The binder, a 71-residue minibinder, covered a largely helical surface of HpaR, the homoprotocatechuate degradation operon regulator from Psychrobacter. That surface mixes charged and polar side chains with exposed leucines and prolines. All structures and binding outcomes here came from a model, and none was measured.

Target sequence: MSQSYRNLPFLLLKARENLMVQFRPILNKYNVTEQQWRIIRALKEHGDLEPRQLCHYCIILSPSMAGILKRMEEAELIQKIPMEDQRRISIRLTDKAHELHTEALKESNLQYKAIEDKIGKKAMKELYVLLDDLIDEFVD

Starting binder sequence: SRQEAKQYLDAADEIVQDIYDQAVASIFSEEGEKGFEELSPEFQAWFKAAEDGNDEKIIEAVLKLIEKFAQ

Predicted structure:
Amino acid sequence: MSQSYRNLPFLLLKARENLMVQFRPILNKYNVTEQQWRIIRALKEHGDLEPRQLCHYCIILSPSMAGILKRMEEAELIQKIPMEDQRRISIRLTDKAHELHTEALKESNLQYKAIEDKIGKKAMKELYVLLDDLIDEFVD
Amino acid sequence: SRQEAKQYLDAADEIVQDIYDQAVASIFSEEGEKGFEELSPEFQAWFKAAEDGNDEKIIEAVLKLIEKFAQ
């Protein structure tokens, strides 16, 4: 008897989208896209990063990055810092972006608490463990 | 307007990422494989428009991707 599996990658994508719906009002309030928020979070966590590192950490298609960074710079969320190799640049958060992150993170944490209350604390903890294990098993 | 153009381009980047992620996630099903094949020429058009920095072509390519993905 053959066994078929549900498409796990697609199941995870649907779960991700349903969760992101819960956070989208916060992103809209601060006038940032999810991709821009991921960039802000990555720069907060790692410090200044090159565009290619941002593509990697943020899972953003490389053709999109230049336009995203251009518009973030126009919105005064990032600044471009020349590296010692003047042909390369590093991306740094502005003070505006740091303040945005601090305020949005407070609302994000409240939203995480609301999700935890709905799913159950034990179930949410187990979900994080299973997802971490899955990610770790297939690290490039 | 400039604010409207920014909103359209920001949305376009999110939409193309979502379509790409769905296509990749679906390659392990008959429906997903068919969808990926149908998006391939349109995705290539988006890739070129994005490399060229042509905002009008980016929006046009993304609209075609949406149309194809909905089928």

The binder's first helix ran from target Arg71 past Gln35 and Leu61 to Pro9, while its second lay against Leu61 and Pro63. Each mutant was built on, and compared with, the current lead, initially the starting design.

## Mutant 1

D13Y, E14Q, Q17D and W46A came together. Binder Asp13 had formed a salt bridge with target Arg71, Glu14 and Gln17 had hydrogen-bonded to the target backbone, and Trp46 had rested on target Leu61 and Pro63. Predicted binding was weaker. The model could not place the mutant confidently, and no single change could be blamed.

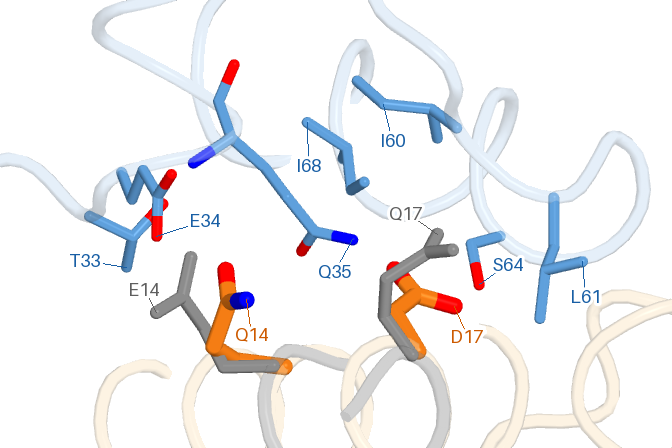
Q17D and E14Q overlaid on the earlier pose near target Gln35 and Leu61, with old side chains gray, new ones orange and target residues blue. Each close-up shows one of several predicted models, with close polar atoms joined by dashes; some don't hold up in repeat predictions, and the text doesn't count them.

## Mutant 2

This mutant combined K6D, E14Q, W46F and F47L. Binder Lys6 had touched target Arg71, Glu14 had lain along Thr33 to Gln35, and the two aromatics had met Pro63. The result was a predicted loss, with no dependable pose. Removing Glu14's charge beside target Glu34, if it helped at all, did not carry the set.

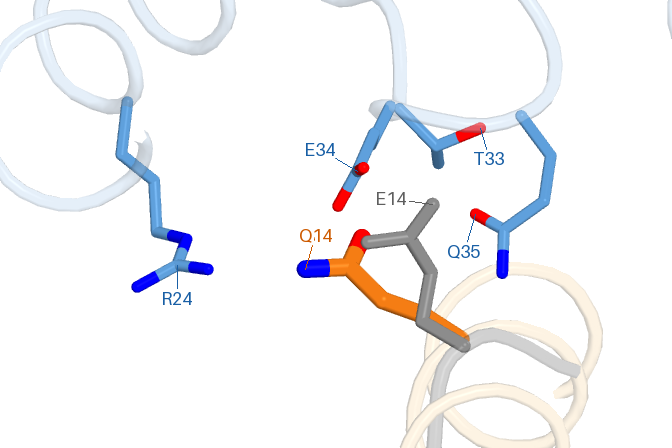
E14Q beside target Thr33, Glu34 and Gln35.

## Mutant 3

F47A trimmed a second-helix ring that had packed against target Pro63. The mutant was predicted to bind more tightly and became the current lead. Ala47 still touched Pro63. Binder Lys6 gained a salt bridge to target Glu74 and Asp13 a hydrogen bond to Ser64, while Asp10 lost its bond to Gln36. The smaller side chain may have let the binder settle differently.

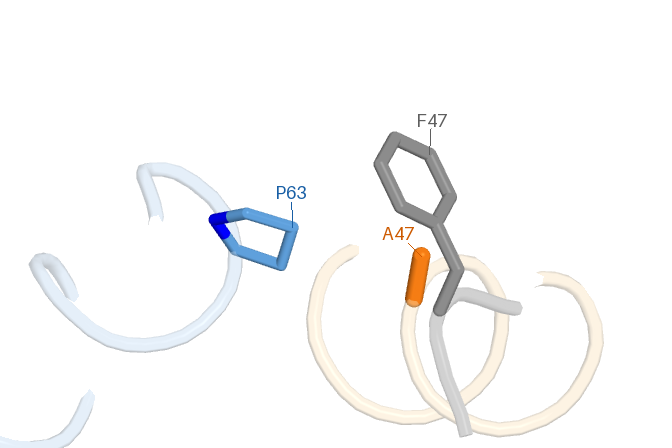
F47A next to target Pro63.

## Mutant 4

D10Q, V16I, A25R and W46M followed. Binder Asp10 had paired with target Arg71, Val16 had grazed Leu61, Ala25 had sat against Pro9 and Phe10, and Trp46 had covered Leu61, Pro63 and Ser64. Predicted binding was far weaker, and the pose uncertain. Losing the salt bridge or pushing arginine into a hydrophobic patch could each have contributed.

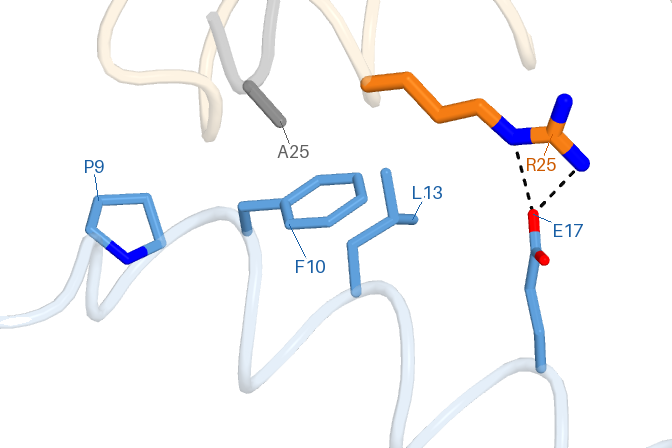
A25R near target Pro9, Phe10 and Leu13.

## Mutant 5

D13Q neutralized a binder aspartate that had bridged to target Arg71, hydrogen-bonded to Ser64 and touched Ile68. This alone brought a large predicted loss, leaving no reliable placement. In this lead, the aspartate's polar contacts apparently mattered, and a longer, uncharged amide could not substitute.

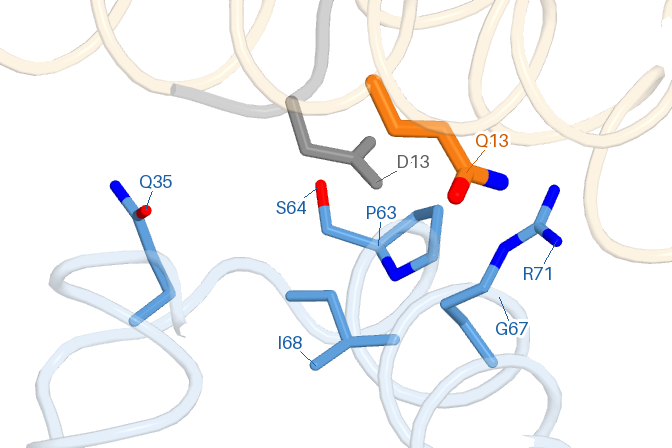
D13Q among target Ser64, Ile68 and Arg71.

## Mutant 6

The changes were K6V, L9Y, F28Y and A50G. Binder Lys6 had paired with target Glu74, while Leu9, Phe28 and Ala50 had leaned on Arg71, Pro9 and Pro63, respectively. The mutant was predicted to bind much more weakly, and its position was unresolved. Glycine may have loosened the second helix, though it was not tested separately.

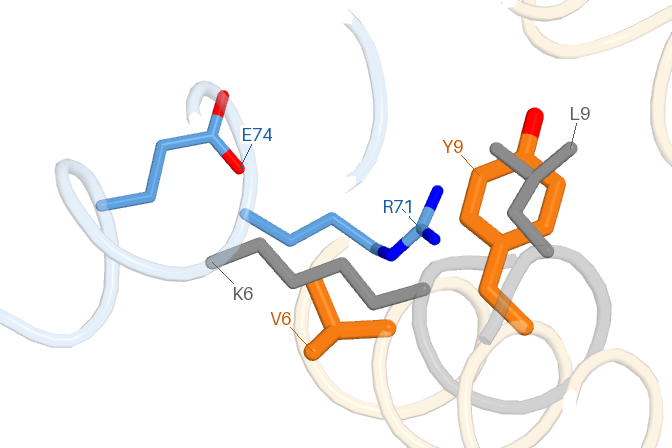
L9Y and K6V near target Arg71 and Glu74.

## Mutant 7

D21M and A50V replaced binder residues that had touched target Leu13 and Pro63, respectively. Predicted binding fell sharply, and no convincing pose emerged. Methionine would ordinarily suit a leucine neighbor, so the branched valine, a poorer helix former than alanine, was a plausible but unproven cause.

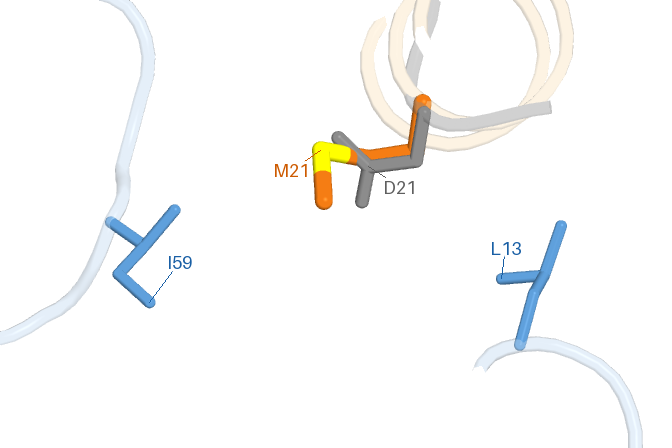
D21M near target Leu13 and Ile59.

## Mutant 8

D13F put an aromatic ring where the binder's aspartate had engaged target Ser64, Ile68 and Arg71. A large predicted loss followed, without a trustworthy pose. Phenylalanine can form neither the salt bridge nor the side-chain hydrogen bond, and in this lead nothing seemed to compensate.

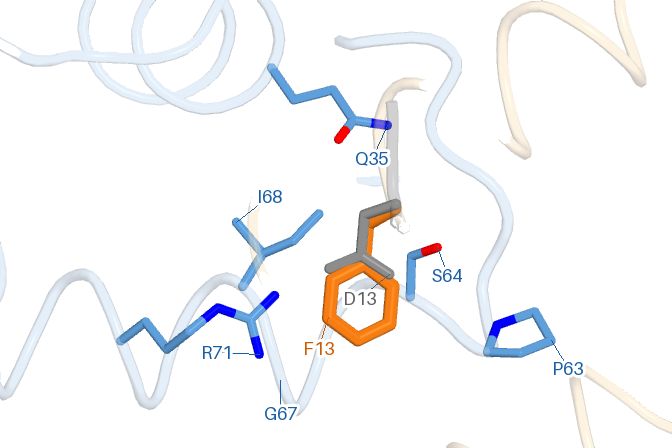
D13F overlaid on the earlier pose near target Ser64, Ile68 and Arg71.

## Mutant 9

Here D13F was joined by K6N, D18K and W46Y. Binder Asp13 had paired with target Arg71 and Lys6 with Glu74. Asp18 had lacked a steady partner, and Trp46 had lain over Leu61, Pro63 and Ser64. The set gave a predicted gain and became the current lead.

Phe13 packed against target Ser64, Gly67 and Ile68, with a backbone hydrogen bond to Gln35. Tyr46 hydrogen-bonded to Ser64, Asn6 touched Arg71, and Lys18 sat near the like-charged Arg24. Binder Leu9 and Asp21 lost their packing on Arg71 and Leu13. Since D13F alone had produced a predicted loss, its companions mattered. Perhaps Tyr46 replaced the aspartate's bond to Ser64, but no mutant isolated that effect.

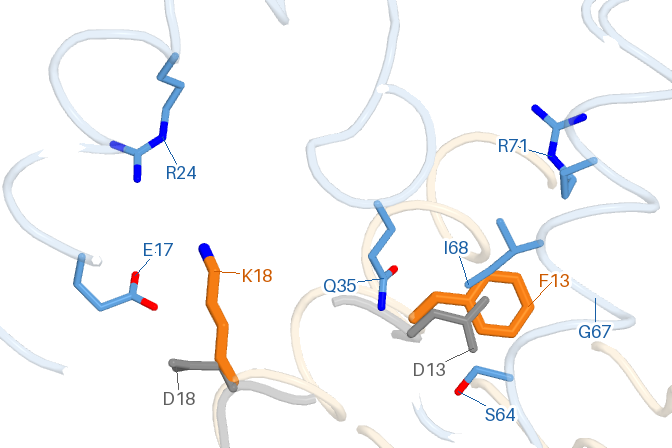
D13F and D18K with target Arg24, Gln35, Ser64 and Ile68.

## Mutant 10

L9F and Y20L altered the first helix, where Leu9 had only brushed target Arg71 and Tyr20 had packed against Leu61. Predicted binding was much weaker, and the model found no secure placement. Leucine may have covered Leu61 less well than the ring, or Phe9 may have crowded Arg71.

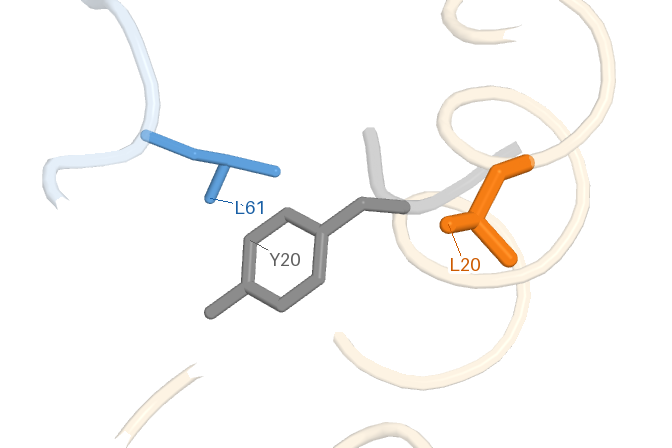
Y20L overlaid on the earlier pose beside target Leu61.

## Mutant 11

R2Q, E14K, V16A and A50F were made together. Binder Arg2 had bridged to target Glu74, Glu14 had hydrogen-bonded to the Gln35 backbone, Val16 had skimmed Leu61 and Ser64, and Ala50 had touched Pro63. The predicted loss was large and the pose indeterminate. Lysine might have complemented target Glu34, but any benefit was hidden, possibly by crowding at Pro63.

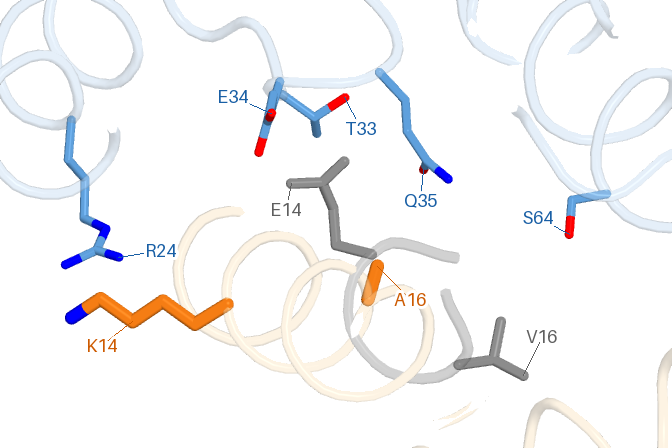
E14K and V16A overlaid on the earlier pose near target Glu34, Gln35 and Ser64.

## Mutant 12

D10Y was paired with A50F. Binder Asp10 had touched target Thr33 and bridged to Arg71, and Ala50 had adjoined Pro63. This mutant was predicted to bind far more weakly and could not be positioned with confidence. Removing the remaining acidic partner of Arg71 and adding bulk at Pro63 were both possible causes.

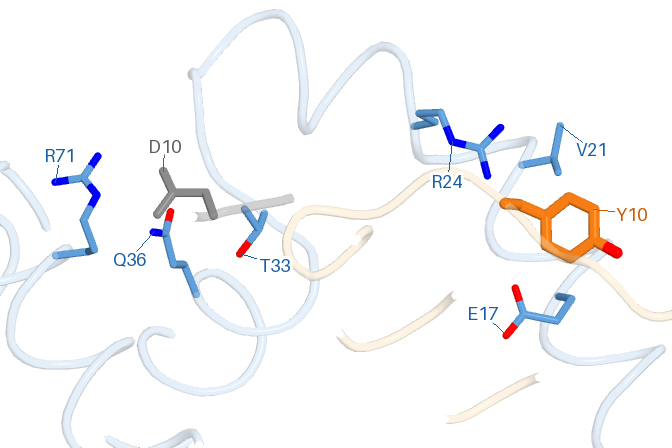
D10Y overlaid on the earlier pose near target Thr33, Gln36 and Arg71.

## Mutant 13

This mutant carried E14F, K18S, F28L and E30D. Binder Glu14 had lain along target Thr33 to Gln35, Lys18 had been near Arg24, Phe28 had grazed Asn7, and Glu30 had lacked a steady contact. Predicted binding was weaker. Phe14 merely brushed Glu34 and Gln35, Leu28 packed on Pro9, Ser18 and Asp30 made no lasting contacts, and Phe13 lost its packing on Ser64. Losing Glu14's hydrogen bond and packing may have outweighed the relief of like-charge repulsion.

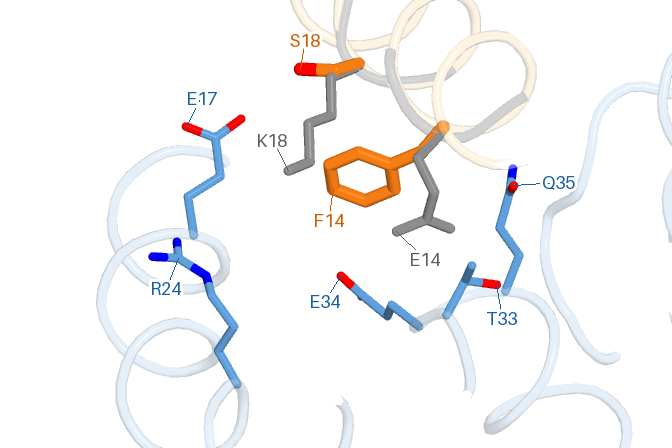
E14F and K18S near target Arg24, Glu34 and Gln35.

## Mutant 14

A25F enlarged a binder alanine that had packed against target Pro9 and Phe10, with a backbone hydrogen bond to Asn7. The outcome was a predicted loss. Phe25 kept that bond and the Pro9 contact but touched Leu13 instead of Phe10, suggesting that the ring could not fit where the methyl group had.

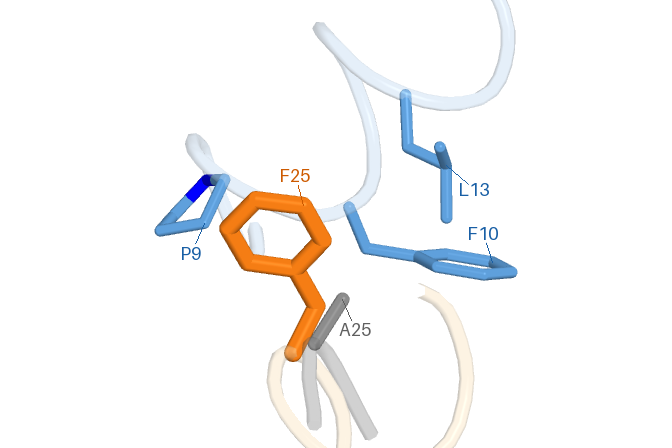
A25F beside target Pro9, Phe10 and Leu13.

## Mutant 15

E37K and E42F replaced two second-helix glutamates, neither in steady contact with the target. Predicted binding was stronger, and the mutant became the current lead. The new residues also stayed clear of the target, so contacts did not explain the gain. A shift in overall charge or helix stability was possible.

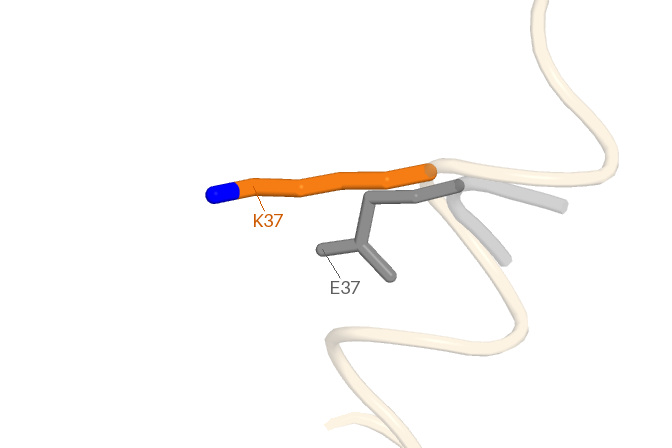
E37K, with no target residue close enough to be drawn.

## Mutant 16

F13Y, E14Q, A25S and A50P were combined. Binder Phe13 had packed against target Ser64, Gly67 and Ile68, Glu14 against Thr33 to Gln35, Ala25 against Pro9 and Phe10, and Ala50 against Pro63. The result was a large predicted loss with no credible pose. Proline could have disrupted the second helix, although the other changes may have contributed.

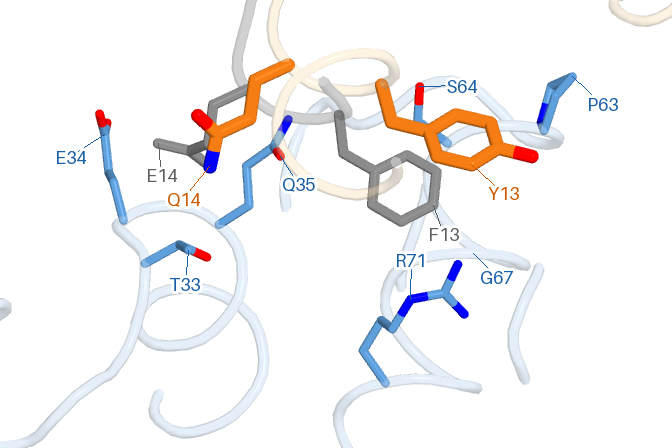
F13Y and E14Q near target Gln35, Ser64 and Gly67.

## The best design

Mutant 15 was the best overall, carrying K6N, D13F, D18K, E37K, E42F, W46Y and F47A. It was predicted to bind far more tightly than the starting design, with a confidently modelled interface.

Final binder sequence: SRQEANQYLDAAFEIVQKIYDQAVASIFSEEGEKGFKELSPFFQAYAKAAEDGNDEKIIEAVLKLIEKFAQ

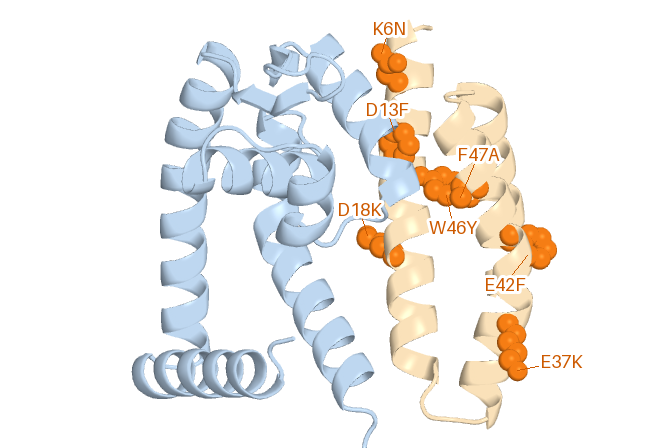
The final complex, with the target pale blue, the binder pale orange and side chains that differ from the start as orange spheres.

## What the target wants

The predictions favored small side chains against the target's prolines: binder Ala25 at Pro9 and Phe10, and Ala47 and Ala50 at Pro63. Single changes supported alanine over phenylalanine at 25 and 47. Every replacement of Ala50 accompanied a predicted loss, though always alongside other changes.

The best model also kept an acid, binder Asp10, against target Arg71, and the Tyr20 ring against Leu61. Glu14 and Gln17 hydrogen-bonded to the target backbone at Gln35 and Leu61. These four were only ever changed in groups, so their individual importance remained uncertain.

Position 13 depended on context. The predictions favored aspartate over glutamine or phenylalanine as lone changes, but accepted phenylalanine against target Gly67 and Ile68 when Asn6, Lys18 and Tyr46 came with it. Both arrangements supplied a hydrogen bond to target Ser64. Overall, the predictions argued against bulk beside the prolines, against leaving Arg71 without an acidic partner, and against removing Asp13's polar contacts without compensation.